Client: Which surface does this minibinder cover on the DUF1795 domain-containing protein from Roseivirga?

The target sequence is: MFLKMILPAILGVLLMPSQLSSNNESENLLYSIGDELEYLAQNGKFGITMPGEYTVSKVVGESTNTIKVTSTIGEETYLFSWTLHTELLGDHKGLADVSLESFNEQVQGDILNQDIYKYKSNEGKKATISLMEGQAICFYRVILMEQYQFQMVVVTGDTELDEAGKKFLDSFKYSE

The starting binder is: SREERIAELGERLLRARTDAERERVIREMVAVDPSEHMLAMILVLNGMKDPENRRRAFEIYRRIAREAKAQ

Backbone model:
Amino acid sequence: MFLKMILPAILGVLLMPSQLSSNNESENLLYSIGDELEYLAQNGKFGITMPGEYTVSKVVGESTNTIKVTSTIGEETYLFSWTLHTELLGDHKGLADVSLESFNEQVQGDILNQDIYKYKSNEGKKATISLMEGQAICFYRVILMEQYQFQMVVVTGDTELDEAGKKFLDSFKYSE
Amino acid sequence: SREERIAELGERLLRARTDAERERVIREMVAVDPSEHMLAMILVLNGMKDPENRRRAFEIYRRIAREAKAQ
């Protein structure tokens, strides 16, 4: 009952219905480098390196669809999501701010710090968010490029971001 | 659907009165969604009114999540 009443924000990241298979319009290329697996989308235009096996799912929204790429290993969750908006994206920095605020509200988090996330010539937002009264920590990044919106999330039961989480967040790539 | 099953399990978790019942529900939630269960658990437990019950339930979840990694 209560979960049905918790509607996802514009992000649709956490509890929305999803399909277990990749249903995006691009070829998914899977490469193994040790235990890590590369996720590529939109004919290799962008992607990220997942720390292990992952699930690709599609969240259907009112006006857009979001693709989620998730892996949970023990007390660590790694989430990469992308949305291709069909409407003109105005202020990328402003939309990044709104995205962070929306995500934090949805998870009922406490933002411990936030800063500009810089990737090539684009600027987004990054934040460290305390969850569950400090029992979990979330490392969040959001950036908009062209009509794409990207989110990268690590949730951990530990007190800090380990090397796997840092590598995941830093492995995002986008071809302009 | 998976979403409906998670919602039903979440409601049951919030109504649970013993740690044994919480553990059974949490194990089922982890099994239903192996890729997103931590975020789902956080969203569900944010609805639990008593902070100490919420803390203990999350500790139970963390143990179960570690066990699932070993499998």

Consultant: It covers a threonine-rich face of strands and the neighboring loops, using its third and fourth helices and the loop before helix 3. Nothing here comes from binding measurements; structures and effects alike are predictions. Each variant is compared with its parent, the best design up to that point.

Client: What does M38F do in helix 3?

Consultant: Predicted binding is much weaker. Binder M38 rests against target E75 and V155, and the ring reaches E76, T77 and T156 as well. However, binder S35 loses its hydrogen bond and packing with target T70. In this setting, the rigid ring may fit at the neighboring loop's expense.

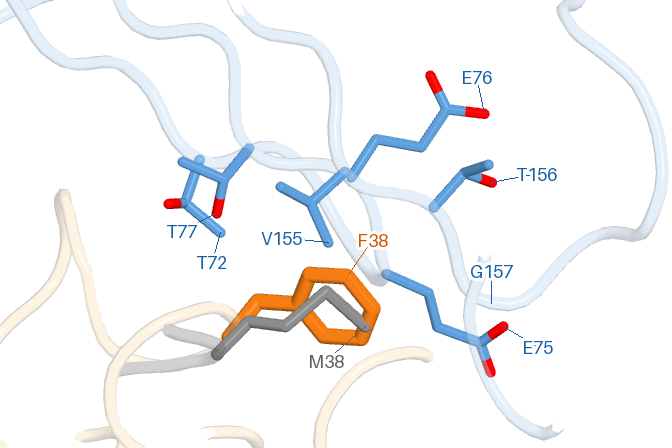
M38F is shown with the old side chain gray, the new one orange, and target residues including E75, T77 and V155 blue. These views use one predicted model apiece and draw its polar contacts as dashes; the text goes by what most predictions agree on, which may be fewer bonds.

Client: What about L14F+E36A+L39A?

Consultant: Predicted affinity is far lower, with no reliable placement of the binder. In the parent, binder E36 forms a salt bridge with target K68, and binder L39 touches target L14, T77 and V155. The binder's own L14, in helix 1, has no lasting contact. The alanines remove a charge and hydrophobic bulk, plausible costs that this combination cannot separate.

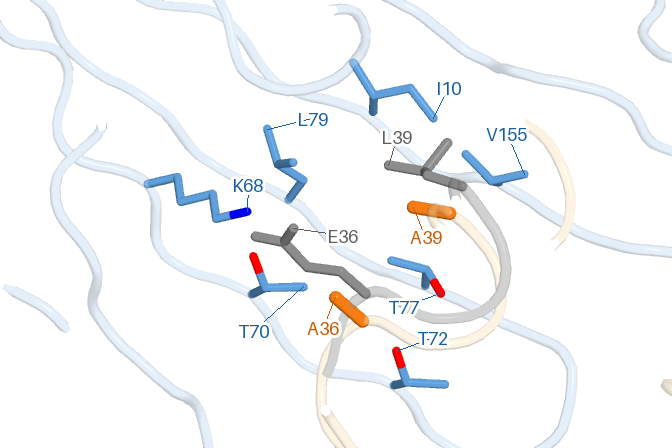
E36A+L39A is shown with target residues including K68, T70, T77 and V155.

Client: And M38V+R66T?

Consultant: This gives much weaker predicted binding and an uncertain pose. Binder M38 and R66, in helix 4, both touch target E75 in the parent, R66 through a salt bridge. Threonine lacks that charge, and both replacements are short, branched residues that suit helices less well. Either could be responsible.

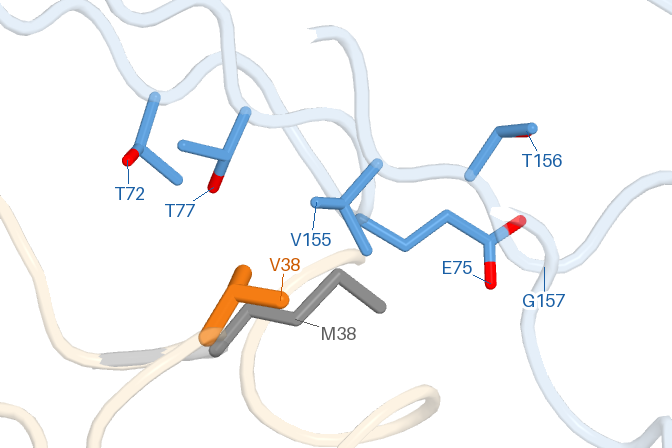
M38V is shown with target residues including E75, T77 and V155.

Client: How does S35Y+Y61N fare?

Consultant: Predicted binding is stronger, making this the new parent. Binder residue 35 trades its hydrogen bond to target T70 for packing against E53, Y54 and T55, while its backbone pairs with those of S71 and T72. The backbones of binder E36 and M38 gain bonds to target T72 and T77, respectively. A better-seated loop may explain the gain, but Y61N in helix 4 could contribute, although neither residue there steadily touches the target.

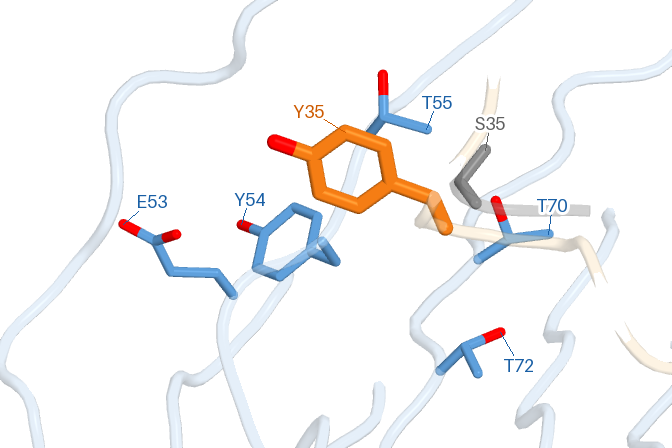
S35Y is shown with target E53, Y54, T55, T70 and T72.

Client: What happens with M38F on this parent?

Consultant: Predicted affinity is much lower. Binder residue 38 keeps target E75 and E76 and adds T156, but loses its backbone bond to T77. Bonds from the binder's loop backbone to target S71 and T72 go too, again suggesting that the ring unsettles the loop in this background.

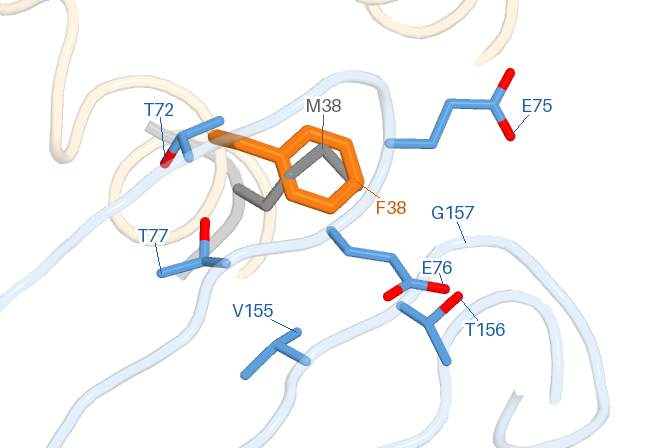
M38F is shown with target residues including E75, E76, T77 and T156.

Client: What about E36Q in the loop?

Consultant: The variant has far weaker predicted binding. Glutamine still lies against target T70, but the salt bridge to K68 and a backbone bond to T72 disappear. Since glutamine is about the size of glutamate, the negative charge probably matters.

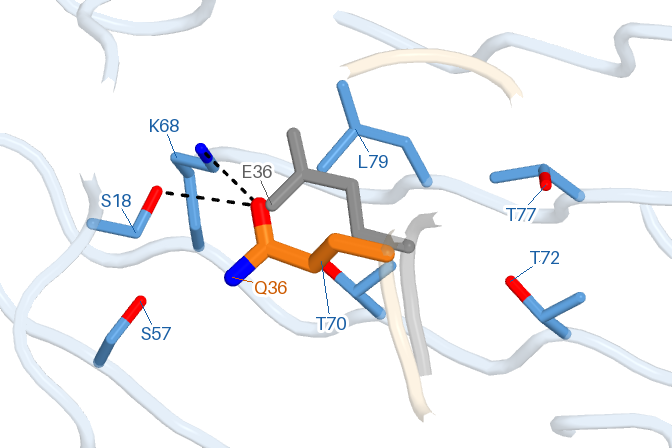
E36Q is shown with target residues including K68, T70 and T72.

Client: And E36I?

Consultant: Predicted binding is again much weaker. Isoleucine cannot pair with target K68 and only grazes T72. The binder shifts, and its Y35 leaves target E53 and Y54. Both mutations at position 36 suggest that glutamate helps hold the loop in register.

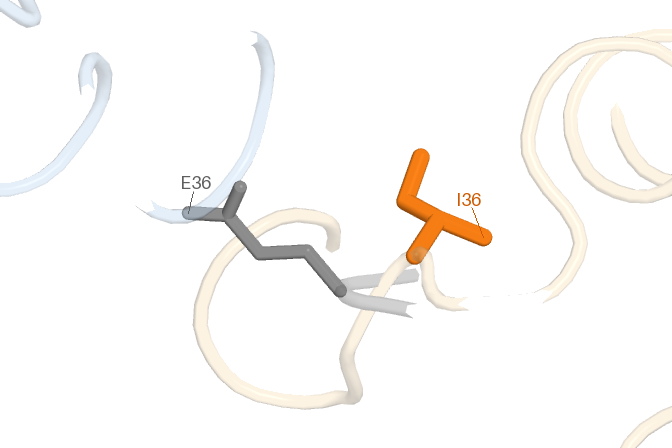
E36I is shown with the old binder laid onto the new pose and no target residue near enough to draw.

Client: What comes of D33N+Y35S+M38F?

Consultant: Predicted affinity is higher, and all three mutations carry forward. The restored binder S35 gives up tyrosine's packing but hydrogen-bonds to target T55 and T70, keeping the backbone pairing with S71 and T72. Binder F38 lies against target E75, T156 and G157, and binder L39 now supplies the backbone bond to target T77. Binder loop residue 33 has no steady contact before or after.

This design differs from the first M38F variant only by D33N+Y61N. One or both may indirectly help the loop accommodate the ring, though the contacts don't show how.

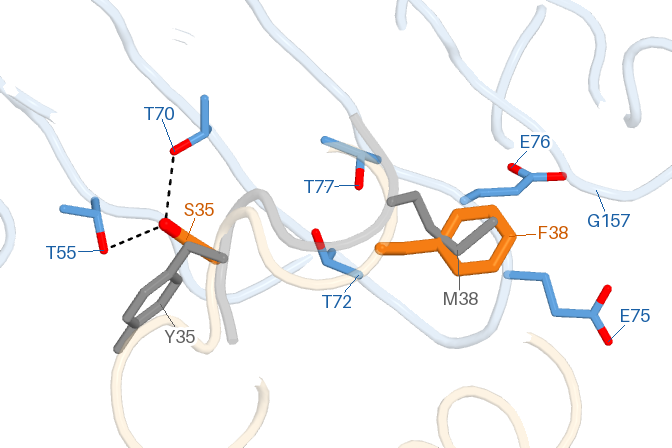
Y35S+M38F is shown with target residues including T55, T70, E75 and G157.

Client: How about L43Y+F58V?

Consultant: Predicted binding is far weaker, and the binder's position is doubtful. In the parent, binder L43 in helix 3 meets the hydrophobic target residues L14 and V107, while binder F58 in helix 4 covers target M132 and Q135. Tyrosine may be too large or polar for the first site, or valine too small for the second.

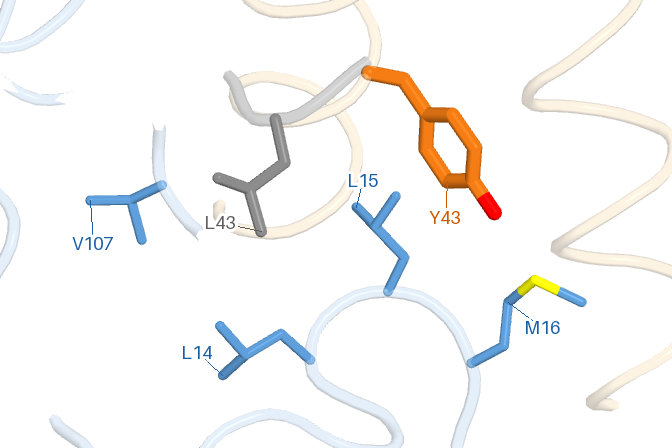
L43Y is laid onto the earlier design's pose, with target L14, L15, M16 and V107.

Client: What does R15A+P34F+P51E change?

Consultant: Predicted affinity is essentially unchanged, so the parent stays. Binder loop residue P34 only brushes target T72, whereas F34 reaches target E53 and T55. In helix 4, binder E51 replaces a noncontacting proline and puts a negative charge near target E133. Binder position 15 in helix 1 makes no steady contact either way. Added packing and repulsion might cancel, or each might matter little.

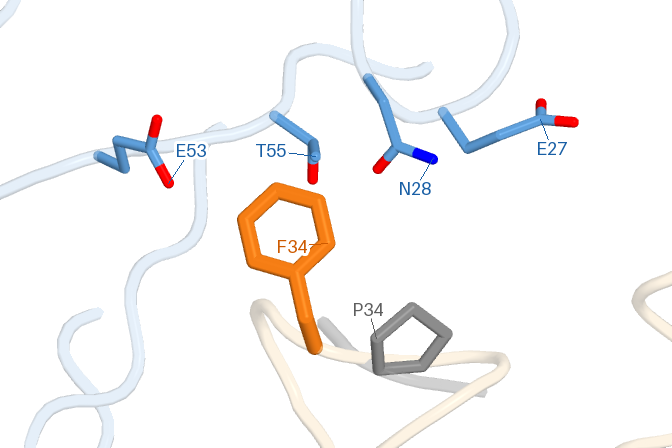
P34F is shown with target E27, N28, E53 and T55.

Client: And M29L in helix 2?

Consultant: It makes predicted binding much weaker. Neither side chain has a lasting target contact, though binder E36 loses its backbone bond to target T72. Altered packing within the binder is possible, but the contacts don't explain so large an effect.

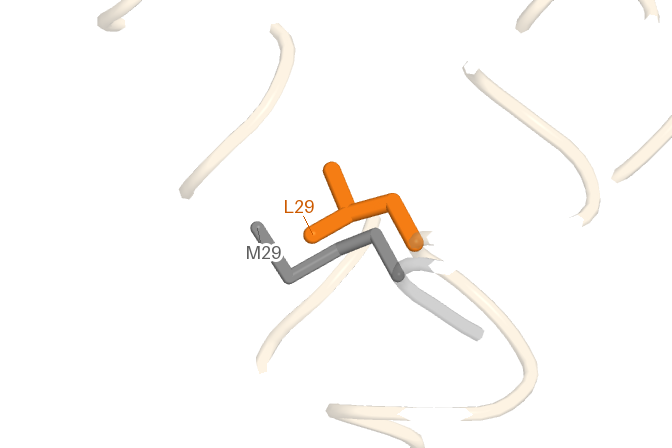
M29L is shown with no target residue close enough to draw.

Client: What about I42V in helix 3?

Consultant: Predicted binding is stronger, and this becomes the parent. Binder I42 touches target M132, while valine meets L131 and A136 too. One turn along, binder N46 gains hydrogen bonds to the backbones of target Q108 and M132, plus packing against L131. Removing one carbon seems to let the helix settle closer to these loops.

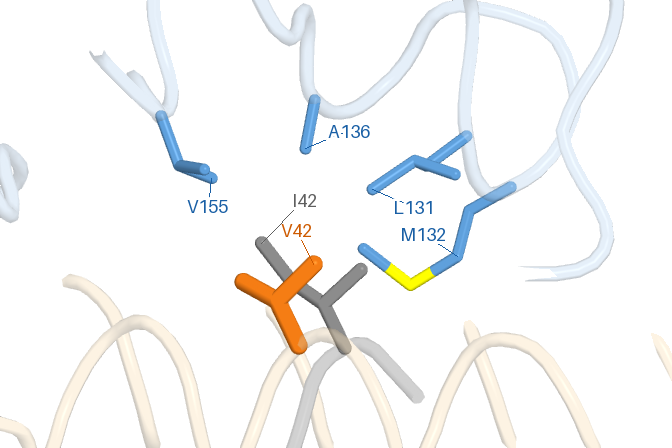
I42V is shown with target L131, M132, A136 and V155.

Client: How does A7W in helix 1 do?

Consultant: Predicted affinity stays about level, and the mutation is not kept. Alanine has no steady contact, and tryptophan merely skims target L15, probably burying too little surface to matter.

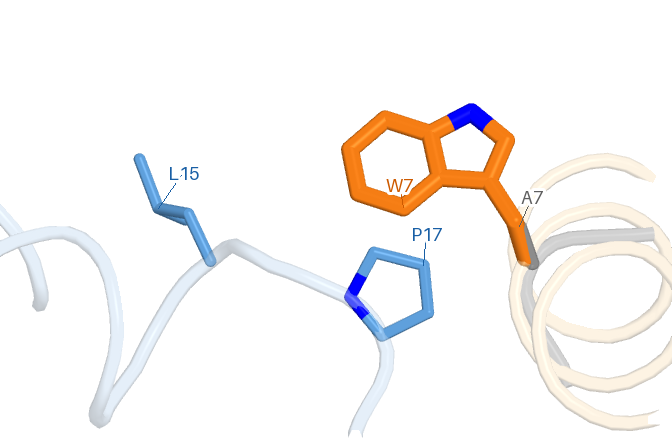
A7W is shown with target L15 and P17.

Client: And E11K+L45F?

Consultant: The pair has much lower predicted affinity. Binder residue 45 in helix 3 goes from grazing target M132 to packing against it, while binder residue 11 in helix 1 stays out of contact. The contacts leave the loss unexplained; crowding by the ring and the charge reversal are both candidates.

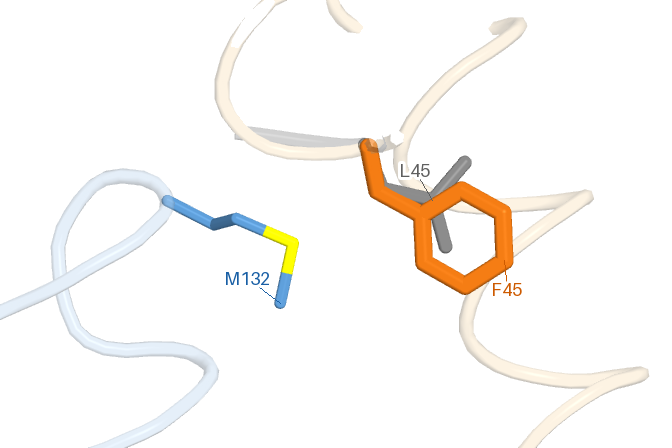
L45F is shown with target M132.

Client: What does E3R do in helix 1?

Consultant: Predicted binding is weaker, so the parent stands. Binder E3 has no steady contact in this parent, and arginine adds one with target P17. That doesn't explain the decline, though a positive charge is generally less favorable near the start of a helix.

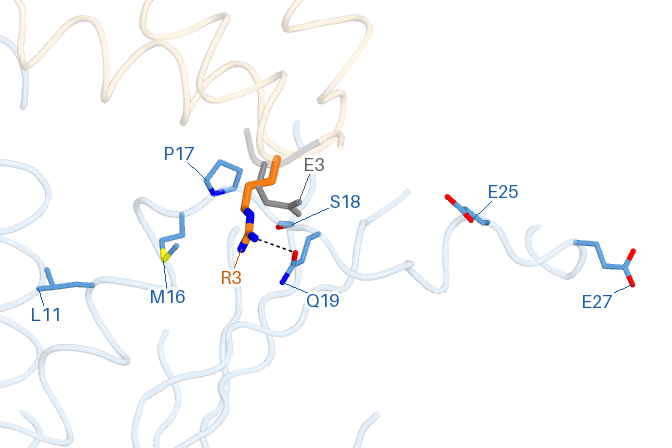
E3R is shown with target residues including P17, E25 and E27.

Client: Which design is best overall?

Consultant: It carries D33N+M38F+I42V+Y61N, with position 35 back to serine. Its predicted binding is far stronger than the starting design's, and its interface is modelled with confidence.

Its sequence is: SREERIAELGERLLRARTDAERERVIREMVAVNPSEHFLAMVLVLNGMKDPENRRRAFEINRRIAREAKAQ

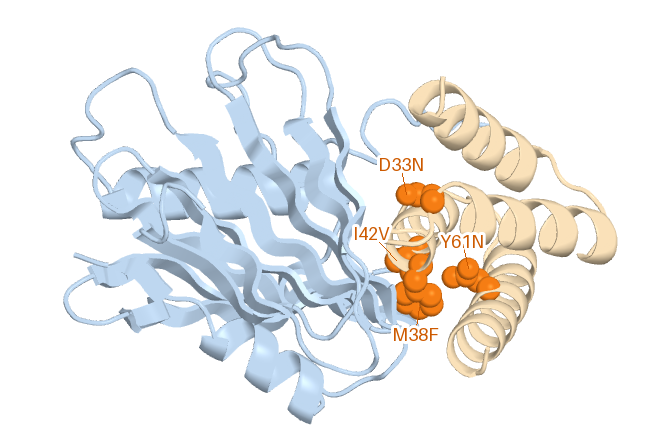
The whole final complex is shown with the target pale blue, the binder pale orange, and side chains that differ from the start as orange spheres.

Client: So what does this target want from a binder?

Consultant: The predictions favor a loop whose backbone pairs with the target strand at T72. Binder position 36 needs an acid facing target K68. At binder position 35, serine bonds to target T55 and T70, though tyrosine also serves in another background.

In helix 3, they favor fitted hydrophobic residues: binder L39 against target T77 and V155, a small V42 against target L131, M132 and A136, and binder L43 against target V107. Binder N46 adds an amide that bonds to the target backbone. Binder F38 is favored only in designs that also carry N33, S35 and N61.

In helix 4, binder F58 covers target M132 and Q135, and arginines meet the acidic rim: binder R54 pairs with target E133, R62 with target E75 and D158, and R66 with target E75.

The predictions argue against removing the charge at binder position 36, against M29L and E3R, and against the tested combinations that shrink L39, F58 or R66 or enlarge L43 or L45. Extra contact alone is a poor guide, especially when it costs the loop its hydrogen bonds.